Researcher: The target is sulfurtransferase complex subunit TusC from Halieaceae: MASDTPKASGQAEPPRLLLVTRSPPYGSSLARSALDTALAAAAFDMAPALLFLDHGVLQLLPQQEGAASETRSHGKVLDSLPLYDIDRIYVDAAALLHFGLQDMPLPAAAEVVDSTGIRALLEGCDHILSF

The starting nanobody, numbered sequentially along its chain, is: QGQLVESGGGLVQPGGSLRLSCADAGDNIGTYSTAWYRQAPGKERELVARIGIYGGTYYADFVKGRFTISRDNAKSTLYLQMNSLKPEDTAMYYCARFDLRDIYDPKKYWGQGTRVTVSA

Backbone model:
């Protein structure tokens, strides 16, 4: 359980904007576009959440040895997201299992979700963007 | 250039309270994300609480509602109110400031620390 922030009087709100990121950290700009969109949305107080699906879970691999410098920089941005008040981060359990990453250490803000949790996220948000 | 100075540590009995302060005497332009860490002898430094750049707060699990992080931006001062202190809270407490102007290379700056000792 990574989400442990104390809340006042039930004023916490569900995510209104869900950014689904399904691309690896290499080979295209899609993974980076998802992060840039999250950073912009947070600056505009849109309370964005990130959902890592499919190959998107590969973005979470620690110390991506042999990767281009932009891939390592991507990992640093992911680690810094809570500093930008982006702490609603969800990771698909099935995708982790598919890639054999179920024991991979995750960022402190990340929460692993199953298919029921993913459905709840998709149904509970106002807007979805997919990358 | 900027310097972080912690104060307010000391010796306190179990169940007691302390309020830590961290003042920034230098140029603090562009940095709003701040945190408290602690380090017990022989252990690694660990996050206690954080305020993000837009004011969101996060607390480590061991805090369990006992500590409150806050800041006064006009005074450039960060606070940690520590209540219901336990012997396992004994540690050096450090404030940290994050320079986020380069999102791909955020820089962390530390204060010198203030000692908190909780014992009978």
């Amino acid at each position: 359980m990574a989400s442990d922030t104390p809340k006042a009087s039930g004023q916490a709100e569900p995510p209104r904007l869900l950014l689904v990121t399904r691309s690896p950290p290499y080979g295209s700009s899609l993974a980076r576009s998802a992060l840039d969109t999250a950073l912009a949305a947070a600056a505009f107080d849109m309370a964005p959440a990130l959902l890592f699906l499919d190959h998107g879970v590969l973005q979470l691999l620690p110390q991506q040895e042999g990767a281009a410098s932009e891939t390592r920089s991507h990992g640093k941005v992911l680690d810094s997201l809570p500093l930008y008040d982006i702490d609603r981060i969800y990771v698909d359990a099935a995708a982790l299992l598919h890639f054999g990453l179920q024991d991979m250490p995750l960022p402190a803000a990340a929460e692993v979700v199953d298919s029921t949790g993913i459905r709840a996220l998709l149904e509970g948000c106002d807007h979805i963007l997919s990358f | 250039q900027g310097q972080l100075v912690e104060s307010g540590g000391g010796l306190v009995q179990p169940g007691g309270s302390l309020r830590l302060s961290c003042a920034d005497a230098g140029d603090n332009i562009g940095t709003y994300s701040t945190a408290w860490y602690r380090q017990a002898p022989g252990k690694e430094r660990e996050l206690v609480a954080r305020i993000g750049i837009y004011g969101g707060t996060y607390y480590a699990d061991f805090v369990k509602g006992r500590f409150t992080i806050s800041r006064d931006n006009a005074k450039s001062t960060l606070y940690l109110q520590m209540n219901s202190l336990k012997p396992e809270d004994t540690a050096m407490y450090y404030c940290a400031r994050f320079d986020l102007r380069d999102i791909y290379d955020p820089k962390k700056y530390w204060g010198q620390g203030t000692r908190v000792t909780v014992s009978a």

Modeller: All structures and binding outcomes here are computed, not measured.

Researcher: The first trial is Y58L/F98V/Y104I/D105G. What do the original residues touch, and what happens?

Modeller: The binder's Tyr104 hydrogen-bonds to target Arg32 and rests against Ser73 and Val77. Phe98 meets target Leu83, Asp105 grazes target Lys76, and Tyr58 has no steady partner. The variant ranks lower than the start, with no reliable placement on the target. Losing aromatic contacts may matter, but no swap can be singled out.

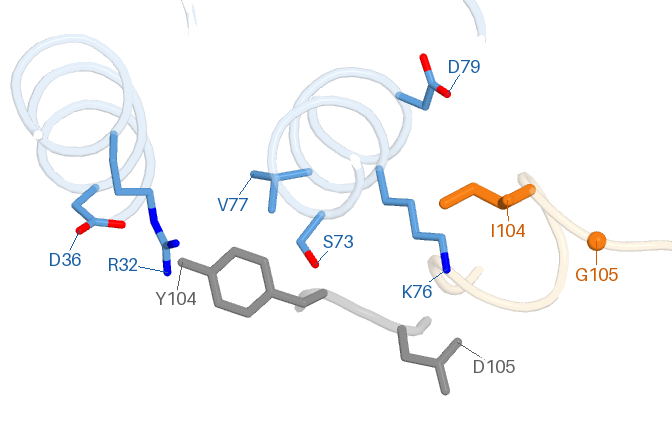
Y104I/D105G overlaid on the earlier pose near target Arg32, Lys76 and Val77, with old side chains gray, new ones orange and target residues blue. In every panel, a dashed line is a polar contact in that particular model; the text counts only contacts that most of the models share.

Researcher: What about Y104W alone, replacing that tyrosine beside target Arg32?

Modeller: It scores below the start, and its position is uncertain. Tryptophan is bulkier and lacks the hydroxyl, so an aromatic ring alone may not satisfy this site.

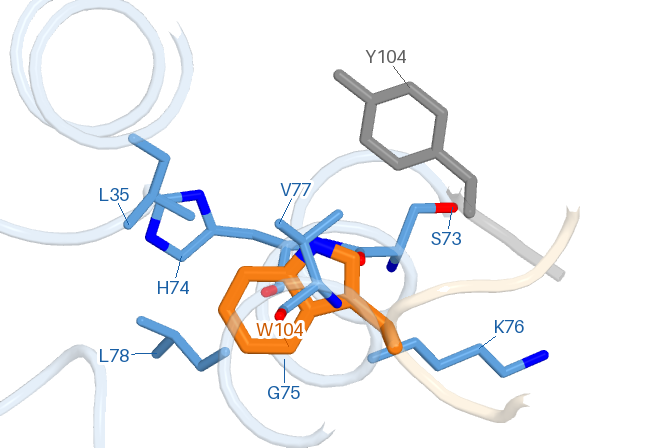
Y104W overlaid on the earlier pose near target Leu35, Ser73 and Val77.

Researcher: R50T changes a CDR2 arginine that lies against target Leu83. How does it fare?

Modeller: It is predicted to weaken binding greatly, and no dependable pose emerges. Short, polar threonine may cover the leucine less well than arginine's long hydrocarbon stem.

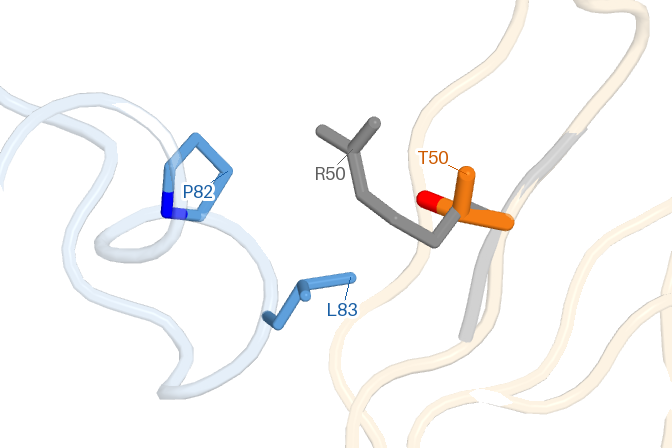
R50T overlaid on the earlier pose near target Pro82 and Leu83.

Researcher: And S33E/I53N?

Modeller: The binder's Ser33 touches target Leu83, while Ile53 makes a backbone-to-backbone hydrogen bond with that leucine and leans on target Tyr84. The pair ranks far lower and cannot be placed confidently. Burying a charge or an amide against this greasy patch is probably costly.

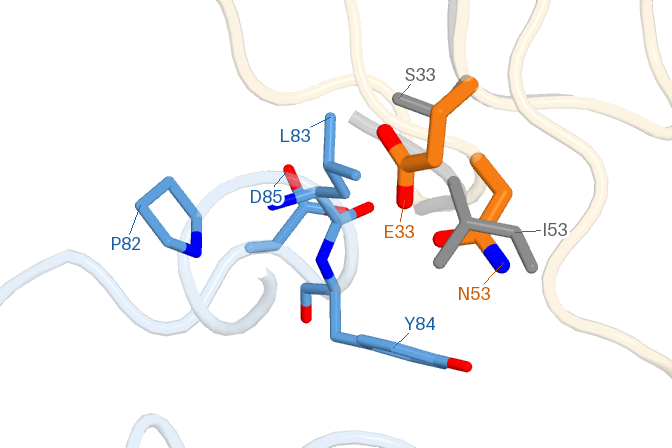
S33E/I53N overlaid on the earlier pose near target Leu83 and Tyr84.

Researcher: What does R50Y/Y54F do?

Modeller: Binder Arg50 sits on target Leu83. Tyr54 lies across target Ala42, Ala43, Tyr84 and Asp85, its backbone hydrogen-bonding to the aspartate. This variant scores far below the start, without a trustworthy pose. Either the new ring at 50 or the missing hydroxyl at 54 could be responsible.

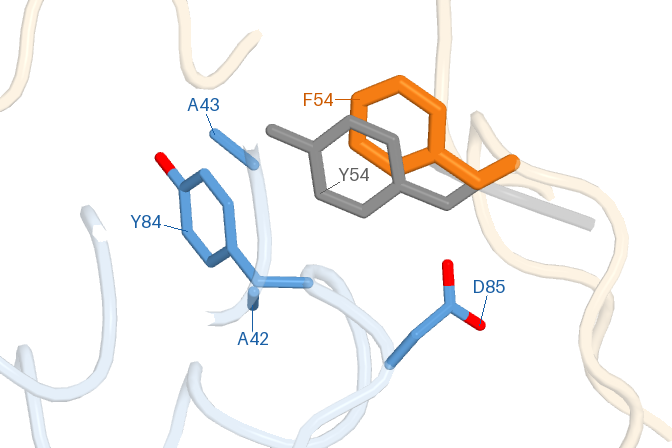
Y54F overlaid on the earlier pose near target Ala42, Ala43, Tyr84 and Asp85.

Researcher: S33A replaces the CDR1 serine touching target Leu83. What is the result?

Modeller: It ranks higher and becomes the running best. Ala33 keeps that contact, though the pose shifts and binder Tyr104 loses its hydrogen bond to target Arg32. A small side chain without a hydroxyl plausibly suits the nonpolar leucine better.

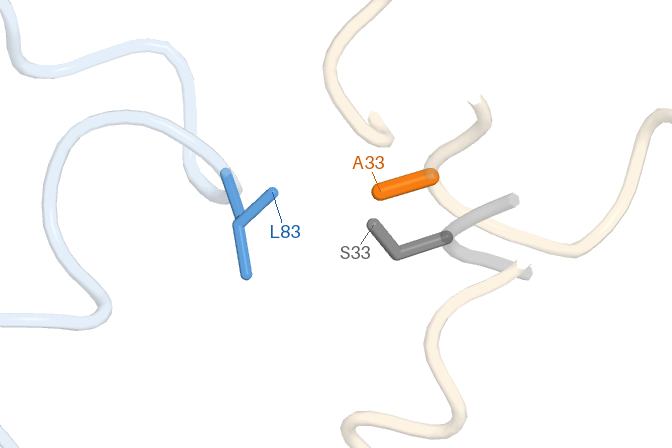
S33A beside target Leu83.

Researcher: With Ala33 in place, how does I103P/P106Y in CDR3 compare?

Modeller: Beforehand, Ile103 contacts target Tyr84, and Pro106 only brushes target Ser80. The pair is predicted to strengthen binding, and both swaps carry forward. Pro103 meets target Leu39 and Tyr84, Tyr106 covers target Ser80 and Leu83, and binder Asp105 gains a salt bridge to target Lys76. Moving the proline and adding a ring may fit the loop more closely to these helices.

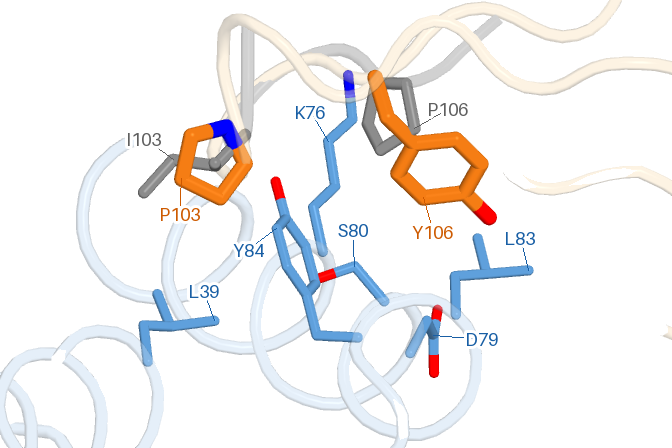
I103P/P106Y near target Leu39, Ser80, Leu83 and Tyr84.

Researcher: What happens with A33S/G52A/Y54L/L100I?

Modeller: Ala33 touches target Leu83, Gly52 skims target Leu83 and Asp85, and Tyr54 covers the patch around target Ala42 and Ala43. Leu100 rests on target Leu83 and Tyr84, with a backbone hydrogen bond to the latter. The variant ranks far lower than the running best, with no convincing placement. It undoes the helpful alanine swap, and the other changes may spoil the fit further.

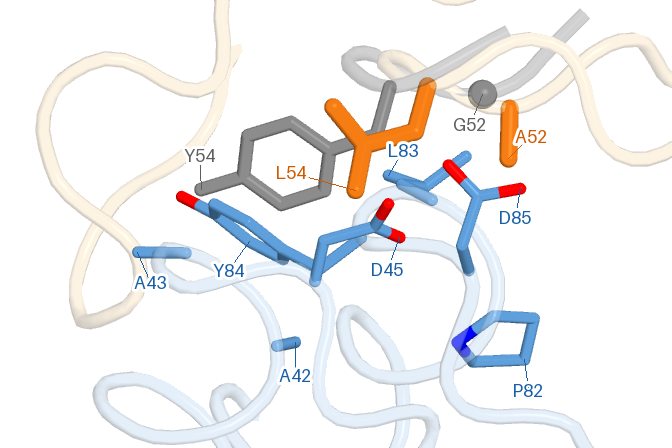
Y54L/G52A near target Ala42, Ala43, Leu83 and Asp85.

Researcher: In P103L/K108E, the proline contacts target Leu39 and Tyr84, and the lysine has no regular partner. How does that rank?

Modeller: Lower than the running best. Leu103 keeps the same neighbours, and Glu108 stays unengaged. Binder Arg50 trades target Leu83 for a salt bridge with Asp87, while Gly55 and Tyr104 lose hydrogen bonds to target Asp85 and Asp36, respectively. Proline's rigidity may help organize the interface, but the charge reversal could also matter.

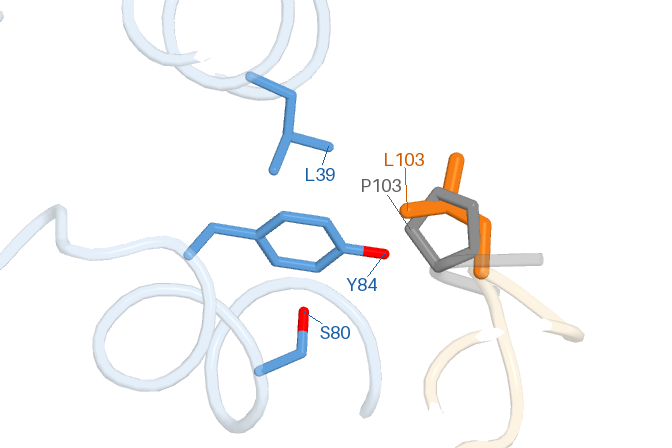
P103L near target Leu39, Ser80 and Tyr84.

Researcher: Y106F takes the hydroxyl off the ring against target Ser80 and Leu83. What follows?

Modeller: The two designs score about level, so Tyr106 stays. Phenylalanine keeps both contacts and also reaches target Asp79, suggesting the hydroxyl adds little here.

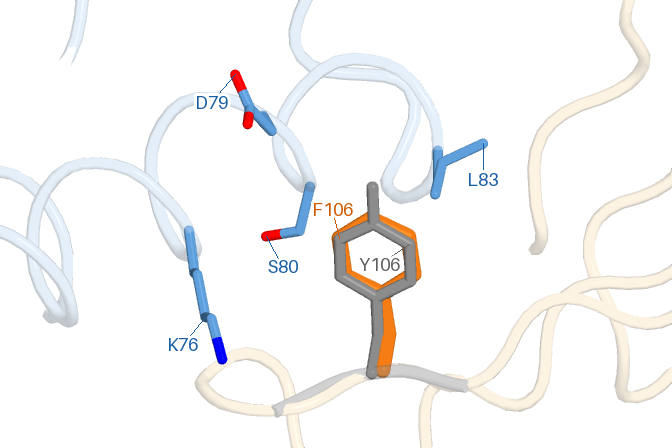
Y106F near target Asp79, Ser80 and Leu83.

Researcher: And G52V/Y54H, at the glycine grazing target Leu83 and Asp85 and the tyrosine over target Ala42 and Ala43?

Modeller: Predicted binding weakens sharply, and the pose is unresolved. Valine may crowd a space that suits glycine, or histidine may replace tyrosine's packing poorly.

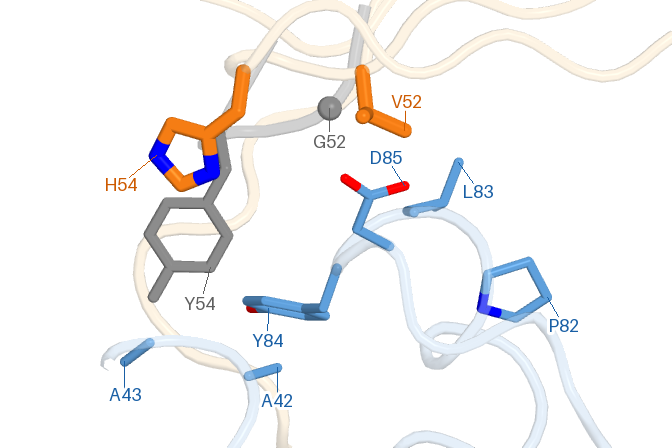
Y54H/G52V near target Ala42, Ala43, Leu83 and Asp85.

Researcher: How about T31S/R50I/I53L/G56K?

Modeller: Thr31 has no lasting contact, and Arg50 lies on target Pro82 and Leu83. Ile53 bonds to the backbone of target Leu83 and touches Tyr84, while Gly56's backbone bonds to target Asp85. The combination scores above the running best and replaces it.

Ser31 remains free, and Ile50 keeps arginine's partners. Leu53 retains its backbone bond and adds another to target Asp85, but leaves Tyr84. Lys56 keeps its bond too and forms a salt bridge with target Asp87. Binder Tyr58 now meets target Pro82 and Ala108 and hydrogen-bonds to the backbone of Ala109. These gains may outweigh losing the binder's Leu100 backbone bond and Asp105 salt bridge, though no single swap can take the credit.

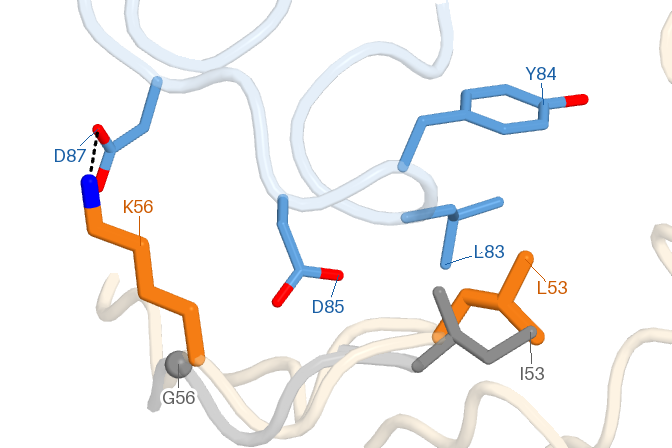
G56K/I53L near target Leu83, Tyr84, Asp85 and Asp87.

Researcher: Y54K replaces the ring on target Ala42, Ala43, Tyr84 and Asp85. Where does it land?

Modeller: It ranks lower. Lys54 gains a salt bridge to target Asp45 and a hydrogen bond to the backbone of Ala43, but loses touch with Ala42 and Tyr84. The new polar contacts apparently do not repay the loss of broad ring packing.

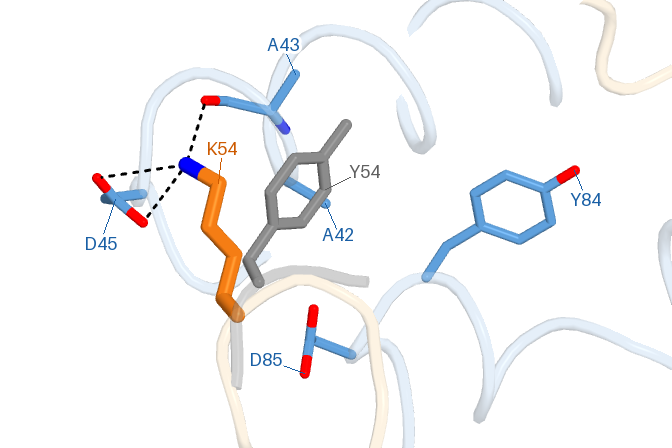
Y54K near target Ala42, Ala43, Asp45 and Tyr84.

Researcher: What about I50M/L53W?

Modeller: Ile50 covers target Pro82 and Leu83, and Leu53's backbone bonds to target Leu83 and Asp85. The pair scores far below the running best. Met50 keeps its neighbours, while Trp53 meets target Tyr84 and loses the Asp85 bond. The pose shifts, restoring binder Leu100's backbone bond but removing Tyr58's packing on target Pro82 and Ala108 and its bond to Ala109. Added bulk may tilt that edge away.

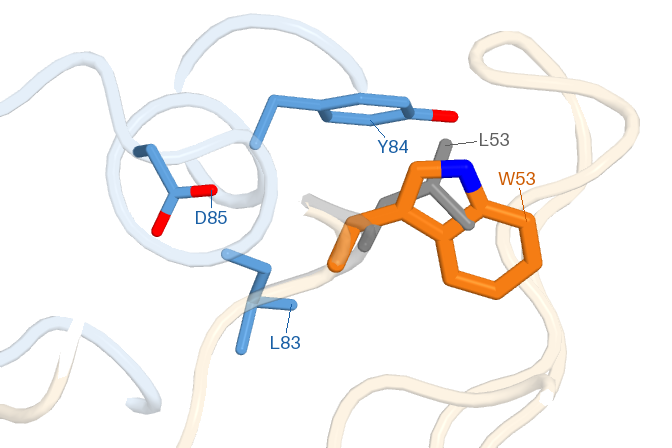
L53W near target Leu83, Tyr84 and Asp85.

Researcher: How does I50V/G52E/Y58V/L100Q compare?

Modeller: Ile50 and, faintly, Gly52 touch target Pro82 and Leu83. Tyr58 spans target Pro82, Ala108 and Ala109, and Leu100 covers target Leu83 and Tyr84. The variant ranks far lower, with no reliable pose. Reduced nonpolar packing and an acid near target Asp85 are both plausible causes.

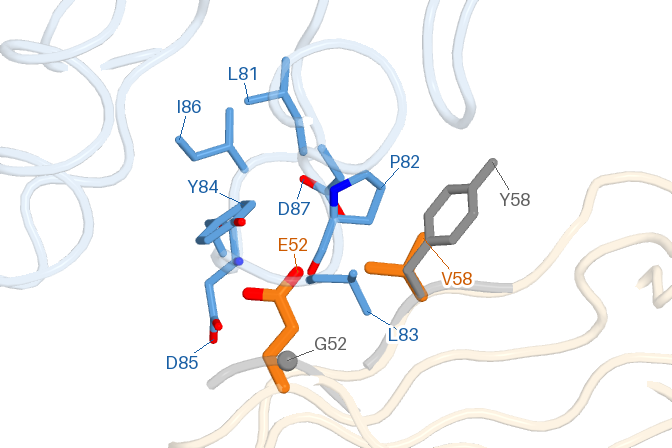
Y58V/G52E overlaid on the earlier pose near target Pro82, Leu83 and Asp85.

Researcher: Y106K changes a tyrosine that now lies against target Lys76 and hydrogen-bonds to Ser80. What is the prediction?

Modeller: Binding is predicted to weaken. Lys106 contacts target Tyr84 instead, and binder Tyr104 loses contact with target His74. Since phenylalanine is tolerated, the ring probably matters, and target Lys76 may also repel the new charge.

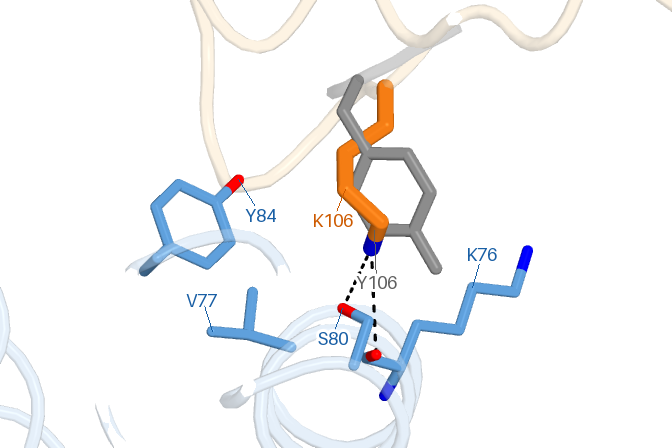
Y106K near target Lys76, Ser80 and Tyr84.

Researcher: Which design is best overall?

Modeller: The one carrying T31S/S33A/R50I/I53L/G56K/I103P/P106Y. It ranks far higher than the start, with moderate confidence in its predicted interface. Its sequence is: QGQLVESGGGLVQPGGSLRLSCADAGDNIGSYATAWYRQAPGKERELVAIIGLYGKTYYADFVKGRFTISRDNAKSTLYLQMNSLKPEDTAMYYCARFDLRDPYDYKKYWGQGTRVTVSA

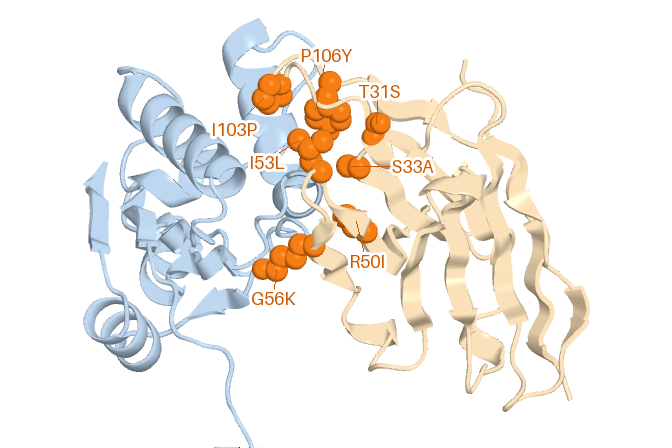
The final complex, with the target pale blue, the binder pale orange and side chains that differ from the start as orange spheres.

Researcher: What does this target want from a binder?

Modeller: The predictions favor nonpolar cover around target Pro82, Leu83 and Tyr84, supplied by binder Ala33, Ile50, Phe98, Leu100 and Pro103. Alongside it, the backbone of binder residues 53 to 56 hydrogen-bonds to target Asp85, and Lys56 pairs with target Asp87.

They also favor rings around this core: tyrosine at binder positions 54, 58 and 104, and tyrosine or phenylalanine at 106. Among the retained swaps, only S33A is isolated as a gain; the others arrive in groups.

The predictions argue against threonine at 50, tryptophan at 104, and lysine at 54 or 106. With less certainty, because the swaps come in combinations, they favor keeping Gly52 and avoiding a bulky ring at 53 or polar side chains against target Leu83 and Tyr84.